# A minibinder for a Paenibacillus phage tail assembly protein

An arginine stood out on this site, a long, positively charged side chain on a helix otherwise lined largely with uncharged residues. The target was a phage tail assembly protein from Paenibacillus, or possibly one domain of it, and the binder was a helical design of 85 residues.

Target sequence: MTEKKTTTPAEAENEGKHVLKFSKPFKFEDQEPITELVFDWDKVNGRKLIALSERLALNDMDSPIKAVNMKFQAAVCAEAAGVPFQLIEELPGGVFGRATAMAQSFLLGLE

Starting binder sequence: SEKLKKLIKKLISLLKKYPNSSPELVEMIKQAINFGFNALFFVNGDADDGGDGDDEDDAEEKRELEELAVRNLEKIIEVIERLAQ

In silico complex, binder last:
Amino acid sequence: MTEKKTTTPAEAENEGKHVLKFSKPFKFEDQEPITELVFDWDKVNGRKLIALSERLALNDMDSPIKAVNMKFQAAVCAEAAGVPFQLIEELPGGVFGRATAMAQSFLLGLE
Amino acid sequence: SEKLKKLIKKLISLLKKYPNSSPELVEMIKQAINFGFNALFFVNGDADDGGDGDDEDDAEEKRELEELAVRNLEKIIEVIERLAQ
């Protein structure tokens, strides 16, 4: 019996935009190891962005400069995934790089 | 990853082309260069330490990062050039 591949175009597109999968489980503190982060960019509205900017002392920077700021990108990741900022900071470098790149894409309006 | 290298070289040239630009714009260009190099290192390296991870999964992750990085850097360069005018 040959298996069949059935993936809808919408599922393929959503998987690439919202989900960051880890090749190796990541353990943060006493929590269950995780194998992915799911980013819900709709959680990060203008009010949240302003609040994050103020918390990080970036409130006097131009918006495009914040989009390339790695610390701001990490804060956006944490907000979108509903996880502590420290979890994002402790991700393996390759995973952190992908996570912050996804947040950067969101901040640039490329979603 | 030739495309990614080309975009990084473009960013470096922009840093030289606009020596009198604002400190904020200079910082933006430097941060974009750093992002480009980080992406390049992961795309070209053995970044995952999963050991027996599927080679296809690793290749797909690198492809996704490269596509994302290229798309982001193209937009960032466009923004830098507009801000420098």
């Amino acid at each position: 019996m040959t298996e069949k591949k059935t993936t809808t175009p919408a599922e393929a597109e959503n998987e690439g935009k919202h989900v960051l999968k880890f090749s190796k489980p990541f353990k943060f503190e006493d929590q269950e190891p995780i194998t992915e982060l799911v980013f819900d960019w709709d959680k990060v509205n203008g009010r949240k962005l302003i609040a994050l900017s103020e918390r990080l002392a970036l409130n006097d920077m131009d918006s495009p400069i914040k989009a390339v700021n790695m610390k701001f990108q990490a804060a956006v990741c944490a907000e979108a995934a509903g996880v502590p900022f420290q979890l994002i900071e402790e991700l393996p470098g390759g995973v952190f790089g992908r996570a912050t790149a996804m947040a950067q894409s969101f901040l640039l309006g490329l979603e | 990853s030739e495309k990614l290298k080309k975009l990084i070289k473009k960013l470096i040239s922009l840093l030289k082309k606009y020596p009198n630009s604002s400190p904020e714009l200079v910082e933006m260009i430097k941060q974009a260069i750093n992002f480009g190099f980080n992406a390049l290192f992961f795309v070209n390296g053995d970044a995952d330490d999963g050991g027996d991870g599927d080679d296809e999964d690793d290749a797909e992750e690198k492809r996704e990062l490269e596509e994302l990085a290229v798309r982001n850097l193209e937009k960032i360069i466009e923004v830098i050039e507009r801000l420098a005018q």

Nothing was measured in a lab; all structures and outcomes here were computed. Each trial altered the running best and was compared with it.

## Around the target's Val68, Leu108 and Arg98

Trial 1 made two swaps in the binder, glutamine 31 to asparagine and lysine 75 to alanine. Gln31, on the second helix, had rested against the target's Val68, and Lys75, on the third, against its Leu108 and Leu110. With both swaps, the modelled binder appeared to bind less tightly. Asn31 only grazed Val68, and Ala75 kept Leu110 but lost Leu108. The binder's Met28 also lost the target's Ile65, and its Phe35 lost Gln104. Either shortened side chain could have loosened the fit.

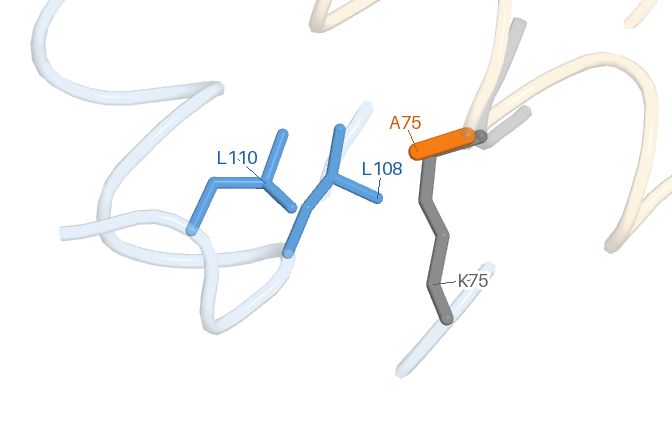
Lysine 75 to alanine beside the target's Leu108 and Leu110, with the old side chain gray, the new one orange and target residues blue. Here and below, any dashes link polar atoms that lie close in one sampled model; the text goes by what most predictions agree on, which may be fewer bonds.

Trial 2 changed isoleucine 76 to phenylalanine on the third helix, where the isoleucine had sat against the target's Val68 and Leu108. The computed verdict was strongly detrimental. The variant could not be placed reliably on the target, so there were no new contacts to read. The ring was probably too bulky for the space between those aliphatic side chains.

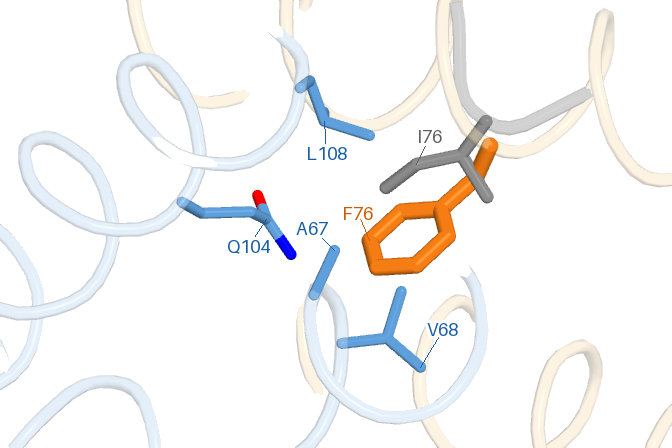
Isoleucine 76 to phenylalanine, overlaid on the earlier pose, with the target's Ala67, Val68, Gln104 and Leu108.

Trial 3 combined asparagine 38 to histidine with leucine 65 to glutamate. The binder's Asn38 had just brushed the target's Met70, while its Leu65 had lain against Arg98. The pair was predicted to weaken binding greatly, and no dependable pose emerged. Glutamate might seem a natural partner for arginine, but it may have put a charge where the arginine's hydrocarbon stem needed nonpolar cover. The histidine could also have been responsible.

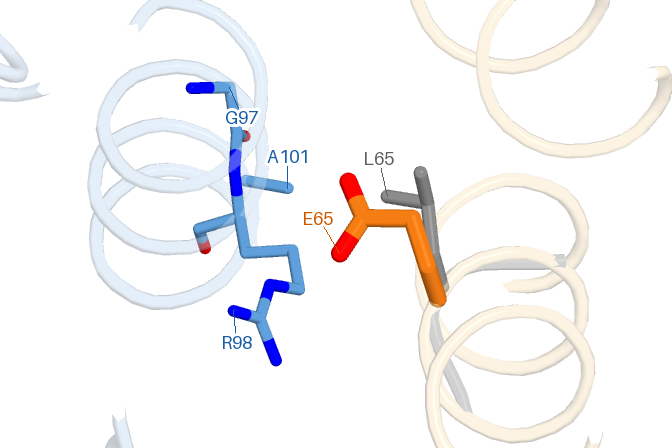
Leucine 65 to glutamate, overlaid on the earlier pose, with the target's Gly97, Arg98 and Ala101.

Trial 4 took glutamine 31 to asparagine alone, at the binder's contact with the target's Val68. Introducing it decreased the predicted affinity. Asn31 still lay against Val68, so the contacts offered little explanation, though an amide held one carbon closer to the backbone may have fitted less well. This swap could thus account for the loss in trial 1, leaving the effect of Ala75 unknown.

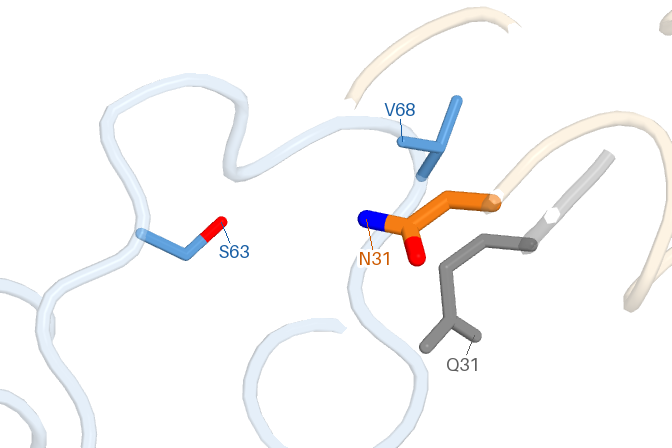
Glutamine 31 to asparagine, with the target's Ser63 and Val68.

Trial 5 changed glutamate 61 to alanine on the third helix. The glutamate had leaned on the target's Arg98 and formed a salt bridge with it. With alanine, the binder appeared in the prediction to bind more tightly, and this variant became the running best. Ala61 still touched Arg98, without the salt bridge. Exposed ion pairs often gain little over being solvated, and a small, helix-favoring residue may have let the surfaces settle together more easily.

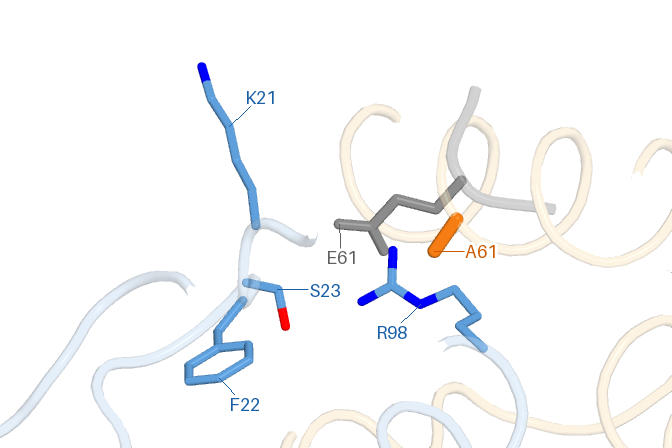
Glutamate 61 to alanine, with the target's Lys21, Phe22, Ser23 and Arg98.

Trial 6 paired alanine 61 to valine with lysine 75 to glutamate. Ala61 had touched the target's Arg98, and Lys75 its Leu108 and Leu110. The computed verdict was detrimental. Both new residues kept the same partners, which left the loss unexplained by contacts. Valine is less comfortable in a helix, and glutamate brought a negative charge near the target's acidic C-terminus, but the two effects could not be separated.

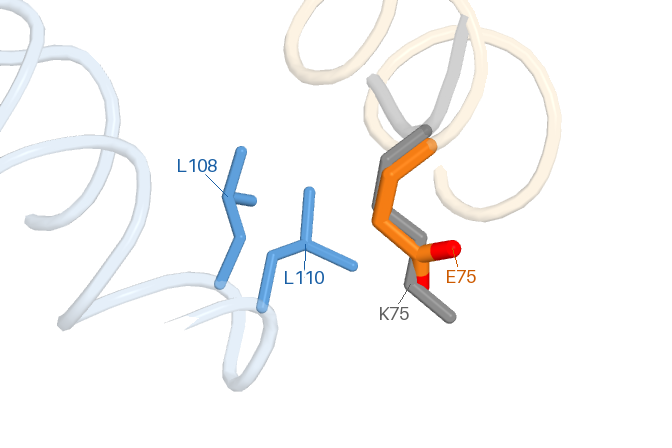
Lysine 75 to glutamate, with the target's Leu108 and Leu110.

## The binder's loop and second helix

Trial 7 changed aspartate 52 to glycine in the loop between the binder's second and third helices, where the aspartate had no lasting contact with the target. The swap left predicted binding essentially unchanged and was not kept. Gly52 only skimmed the target's Lys24, consistent with a position that contributed little to the interface.

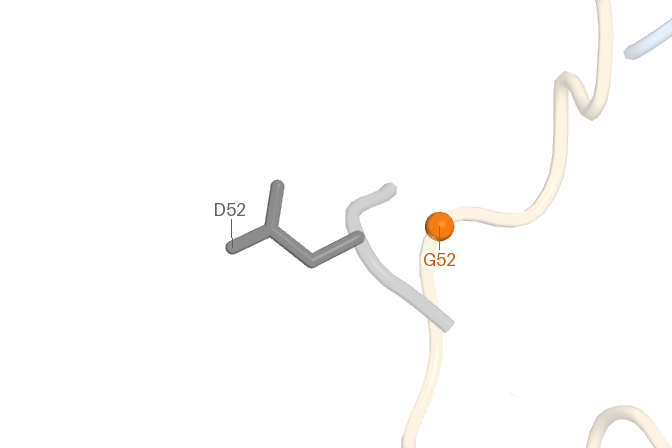
Aspartate 52 to glycine, with the old binder overlaid on the new pose and no target residue near enough to draw.

Trial 8 returned to the binder's contact with the target's Val68, changing glutamine 31 to leucine. Introducing leucine lowered the predicted affinity. Leu31 reached the target's Ile65 as well as Val68, but the binder's Glu24 lost Ile65 and its Met28 lost Val68. The branched side chain seemed to gain its contact at its neighbors' expense, so extra hydrophobicity did not make a better fit.

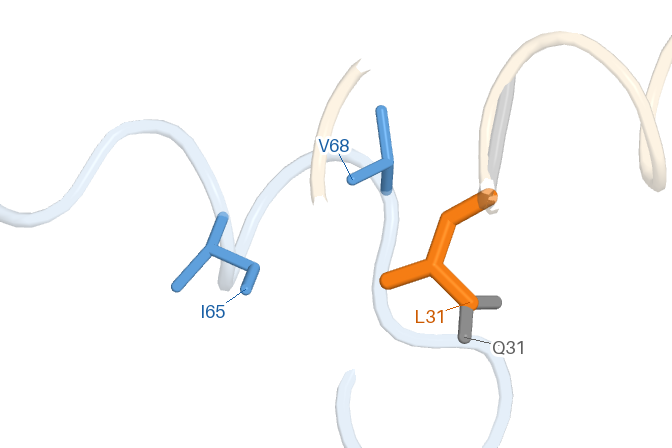
Glutamine 31 to leucine, with the target's Ile65 and Val68.

Trial 9 altered two rings on the second helix, phenylalanine 35 to tyrosine and phenylalanine 42 to valine. Phe35 had pressed against the target's Ala101 and Gln104, and Phe42 had covered its Gly93 and Gly94. With these swaps, the modelled binder appeared to bind far less tightly, and its position on the target became uncertain. The added hydroxyl may have lacked room or a hydrogen-bond partner, or valine may have left the glycines uncovered.

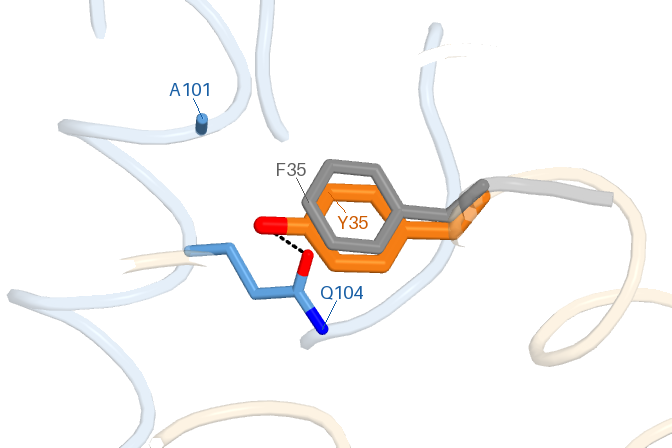
Phenylalanine 35 to tyrosine, with the target's Ala101 and Gln104.

## Along the target's C-terminal helix and tail

Trial 10 changed isoleucine 76 to valine, at the binder position bridging the target's Val68 and Leu108. The computed verdict was heavily detrimental. Val76 retained Leu108 but no longer reached Val68, and the binder's Arg71 lost a hydrogen bond that it made to the target's Ser105 in the running best. Together with trial 2, this suggested a closely sized space, underfilled by valine and overfilled by phenylalanine.

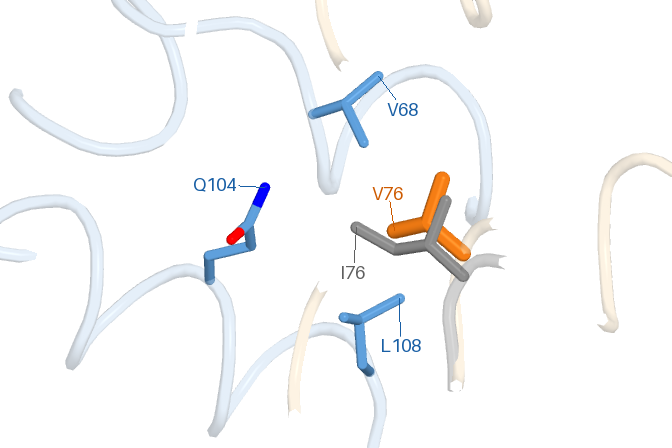
Isoleucine 76 to valine, with the target's Val68, Gln104 and Leu108.

Trial 11 combined aspartate 49 to glutamate with arginine 71 to lysine. The binder's Asp49 had lightly touched the target's Ser23, Pro92, Gly94 and Val95, while Arg71 had hydrogen-bonded to Ser105 and rested on Leu110. The pair left predicted binding about the same and was not carried forward. Glu49 made no persistent contact, and Lys71 kept Leu110 without the hydrogen bond. Both swaps preserved charge, and the lost interactions were apparently dispensable.

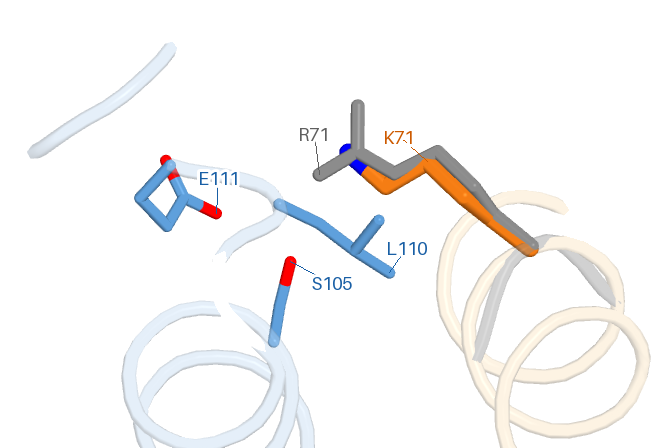
Arginine 71 to lysine, with the target's Ser105, Leu110 and Glu111.

Trial 12 changed asparagine 72 to aspartate on the third helix. Asn72 had hydrogen-bonded to the target's Gln104 and to the backbone of Ala101, while nestling against Gln104, Ser105 and Leu108. Introducing aspartate sharply decreased the predicted affinity and left no trustworthy pose. The two residues are nearly the same shape, but aspartate cannot donate a hydrogen bond to a backbone carbonyl. That loss, along with a charge in an enclosed spot, was the likely cause.

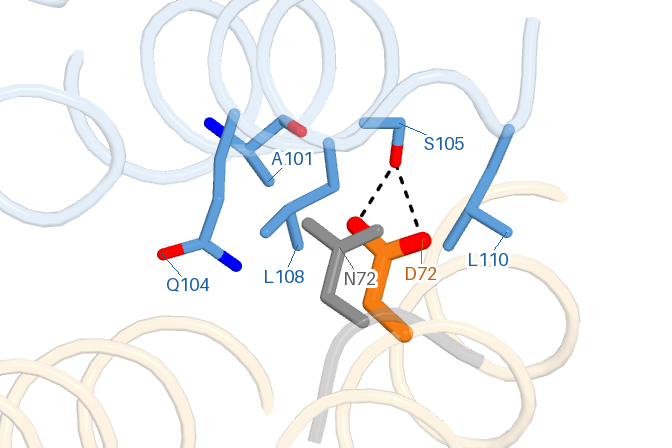
Asparagine 72 to aspartate, with the target's Ala101, Gln104, Ser105, Leu108 and Leu110.

Trial 13 changed phenylalanine 35 to valine, where the binder's ring had met the target's Ala101 and Gln104. With valine, the binder appeared in the prediction to bind much less tightly, and it found no convincing placement. An alanine on the target leaves room for a large partner, and valine was probably too short to fill it.

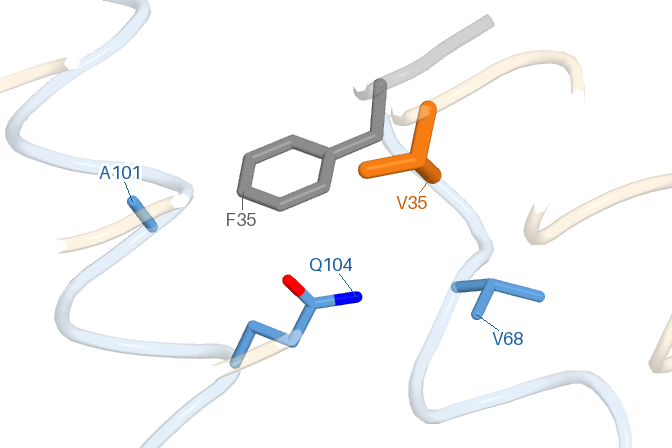
Phenylalanine 35 to valine, with the target's Val68, Ala101 and Gln104.

Trial 14 changed phenylalanine 42 to arginine, at the binder's contact with the target's Gly93 and Gly94. The computed verdict was inconsequential, and Phe42 stayed. Arg42 held no regular contact with the target, so the ring's cover of the glycines seemed to matter little. This made Tyr35 the likelier cause of the loss in trial 9, although neither swap from that trial was tested alone.

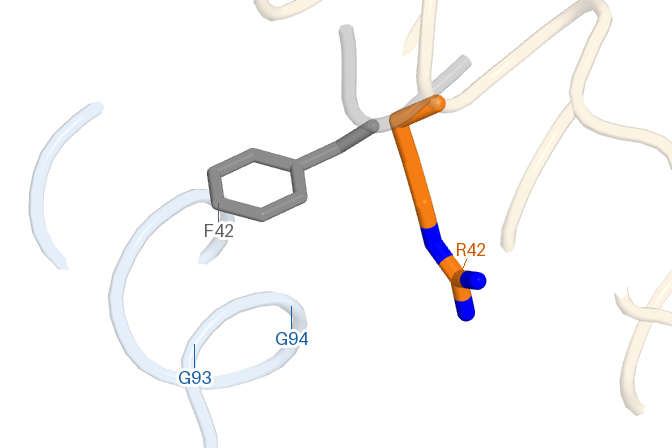
Phenylalanine 42 to arginine, with the target's Gly93 and Gly94.

Trial 15 changed leucine 65 to methionine on the third helix, where the leucine had lain against the target's Arg98. The swap was predicted to strengthen binding and joined Ala61 in the running best. Met65 kept Arg98 and also reached the target's Ala101. Elsewhere, the binder's Asp48 gained a backbone-to-backbone hydrogen bond with Gly94, and Ala61 lost touch with Arg98. A longer, flexible, nonpolar chain probably followed this surface better, which would also fit the result with glutamate in trial 3.

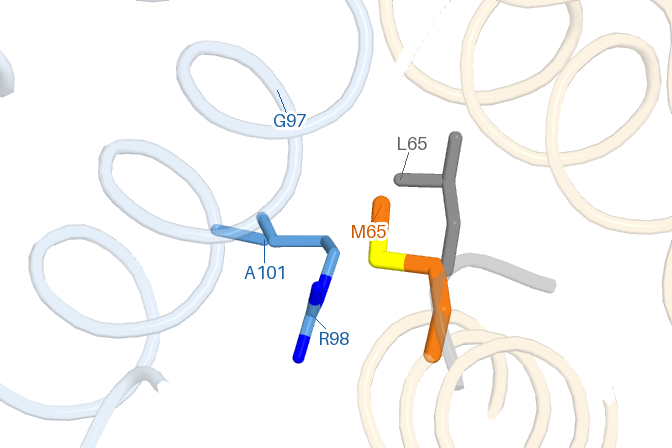
Leucine 65 to methionine, with the target's Gly97, Arg98 and Ala101.

## The rim of the site and the target's Val68

Trial 16 combined glutamate 27 to tyrosine with arginine 71 to lysine. Glu27, on the binder's second helix, had no stable target contact. Arg71 by now hydrogen-bonded to the target's Ser105, rested on Leu110 and formed a salt bridge with Glu111. Introducing the pair increased the predicted affinity, and both swaps entered the running best.

Tyr27 lay against the target's Ile65 and hydrogen-bonded to Asn69. Lys71 kept Leu110 and the salt bridge but not Ser105, and the backbone bond from the binder's Asp48 to Gly94 disappeared. Tyrosine suited a rim offering both a nonpolar side chain and an amide. It was the more plausible source of the gain, given the neutral result of trial 11, but it was never isolated.

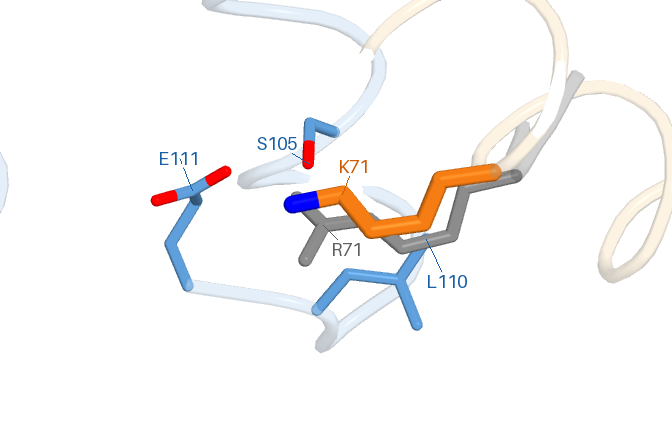
Arginine 71 to lysine, with the target's Ser105, Leu110 and Glu111.

Trial 17 changed glutamate 60 to proline in the binder's third helix, where the glutamate had no sustained contact with the target. With proline, the modelled binder appeared to bind about as tightly, and the swap was not retained. Pro60 likewise stayed clear of the interface. Proline often disrupts helices, but it may have been tolerated this close to the start of one.

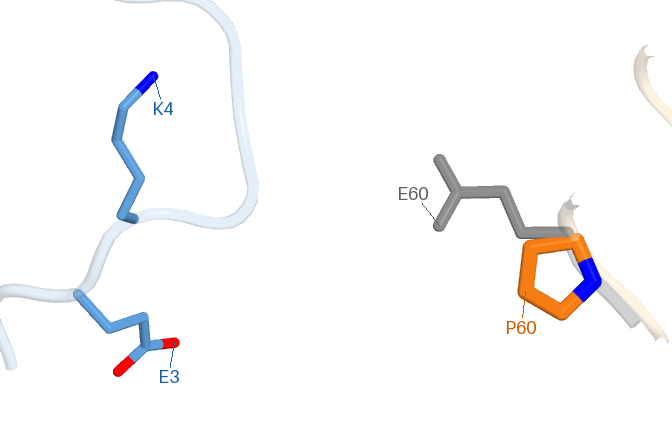
Glutamate 60 to proline, with the target's Glu3 and Lys4.

Trial 18 changed glutamine 31 to aspartate, again at the binder's contact with the target's Val68. The computed verdict was severely detrimental. Asp31 still touched Val68, so the contacts alone did not explain the drop. Holding a short, charged group against a hydrophobic side chain was probably costly. Since asparagine and leucine had also lost ground, the position seemed to suit glutamine's longer, slender, neutral chain.

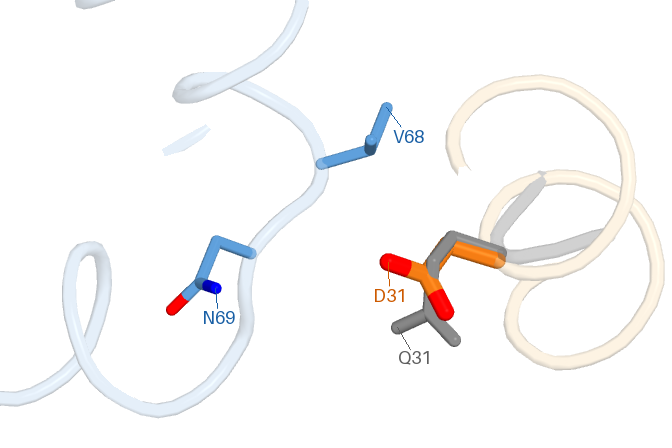
Glutamine 31 to aspartate, with the target's Val68 and Asn69.

## What the target wanted from a binder

The best design overall came from trial 16 and was predicted to bind far better than the start, with a confidently modelled interface. It carried glutamate 27 to tyrosine, glutamate 61 to alanine, leucine 65 to methionine and arginine 71 to lysine.

Final binder sequence: SEKLKKLIKKLISLLKKYPNSSPELVYMIKQAINFGFNALFFVNGDADDGGDGDDEDDAEAKREMEELAVKNLEKIIEVIERLAQ

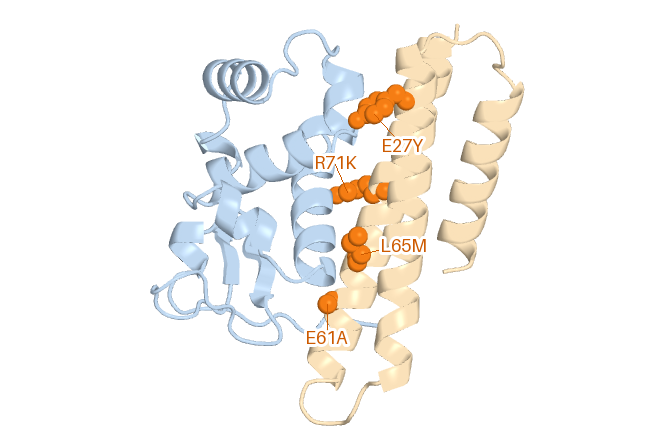
The final complex, with the target pale blue, the binder pale orange and the side chains that differ from the start shown as orange spheres.

The predictions favored a closely fitted, uncharged core. The binder's Ile76 supplied the aliphatic bulk to span the target's Val68 and Leu108, and Phe35 a large nonpolar ring against Ala101 and Gln104. Asn72 provided a neutral amide that, in the final model, hydrogen-bonded to Gln104, Ser105 and the backbone of Ala101. Gln31 was preferred to every replacement tried beside Val68.

Around the target's Arg98, the predictions favored nonpolar company, with flexible methionine at binder position 65 and small alanine at 61. At the rim, they favored the combination of Tyr27, against the target's Ile65 and Asn69, and Lys71, against Leu110 and Glu111. Binder positions 42, 49, 52 and 60 tolerated the swaps made in trials 7, 11, 14 and 17.

The predictions argued against acidic residues at binder positions 31 and 72, and probably at 65, against resizing Ile76, and against shrinking Phe35. They also cautioned against keeping a salt bridge for its own sake, or adding a hydrophobic contact that cost neighboring residues theirs.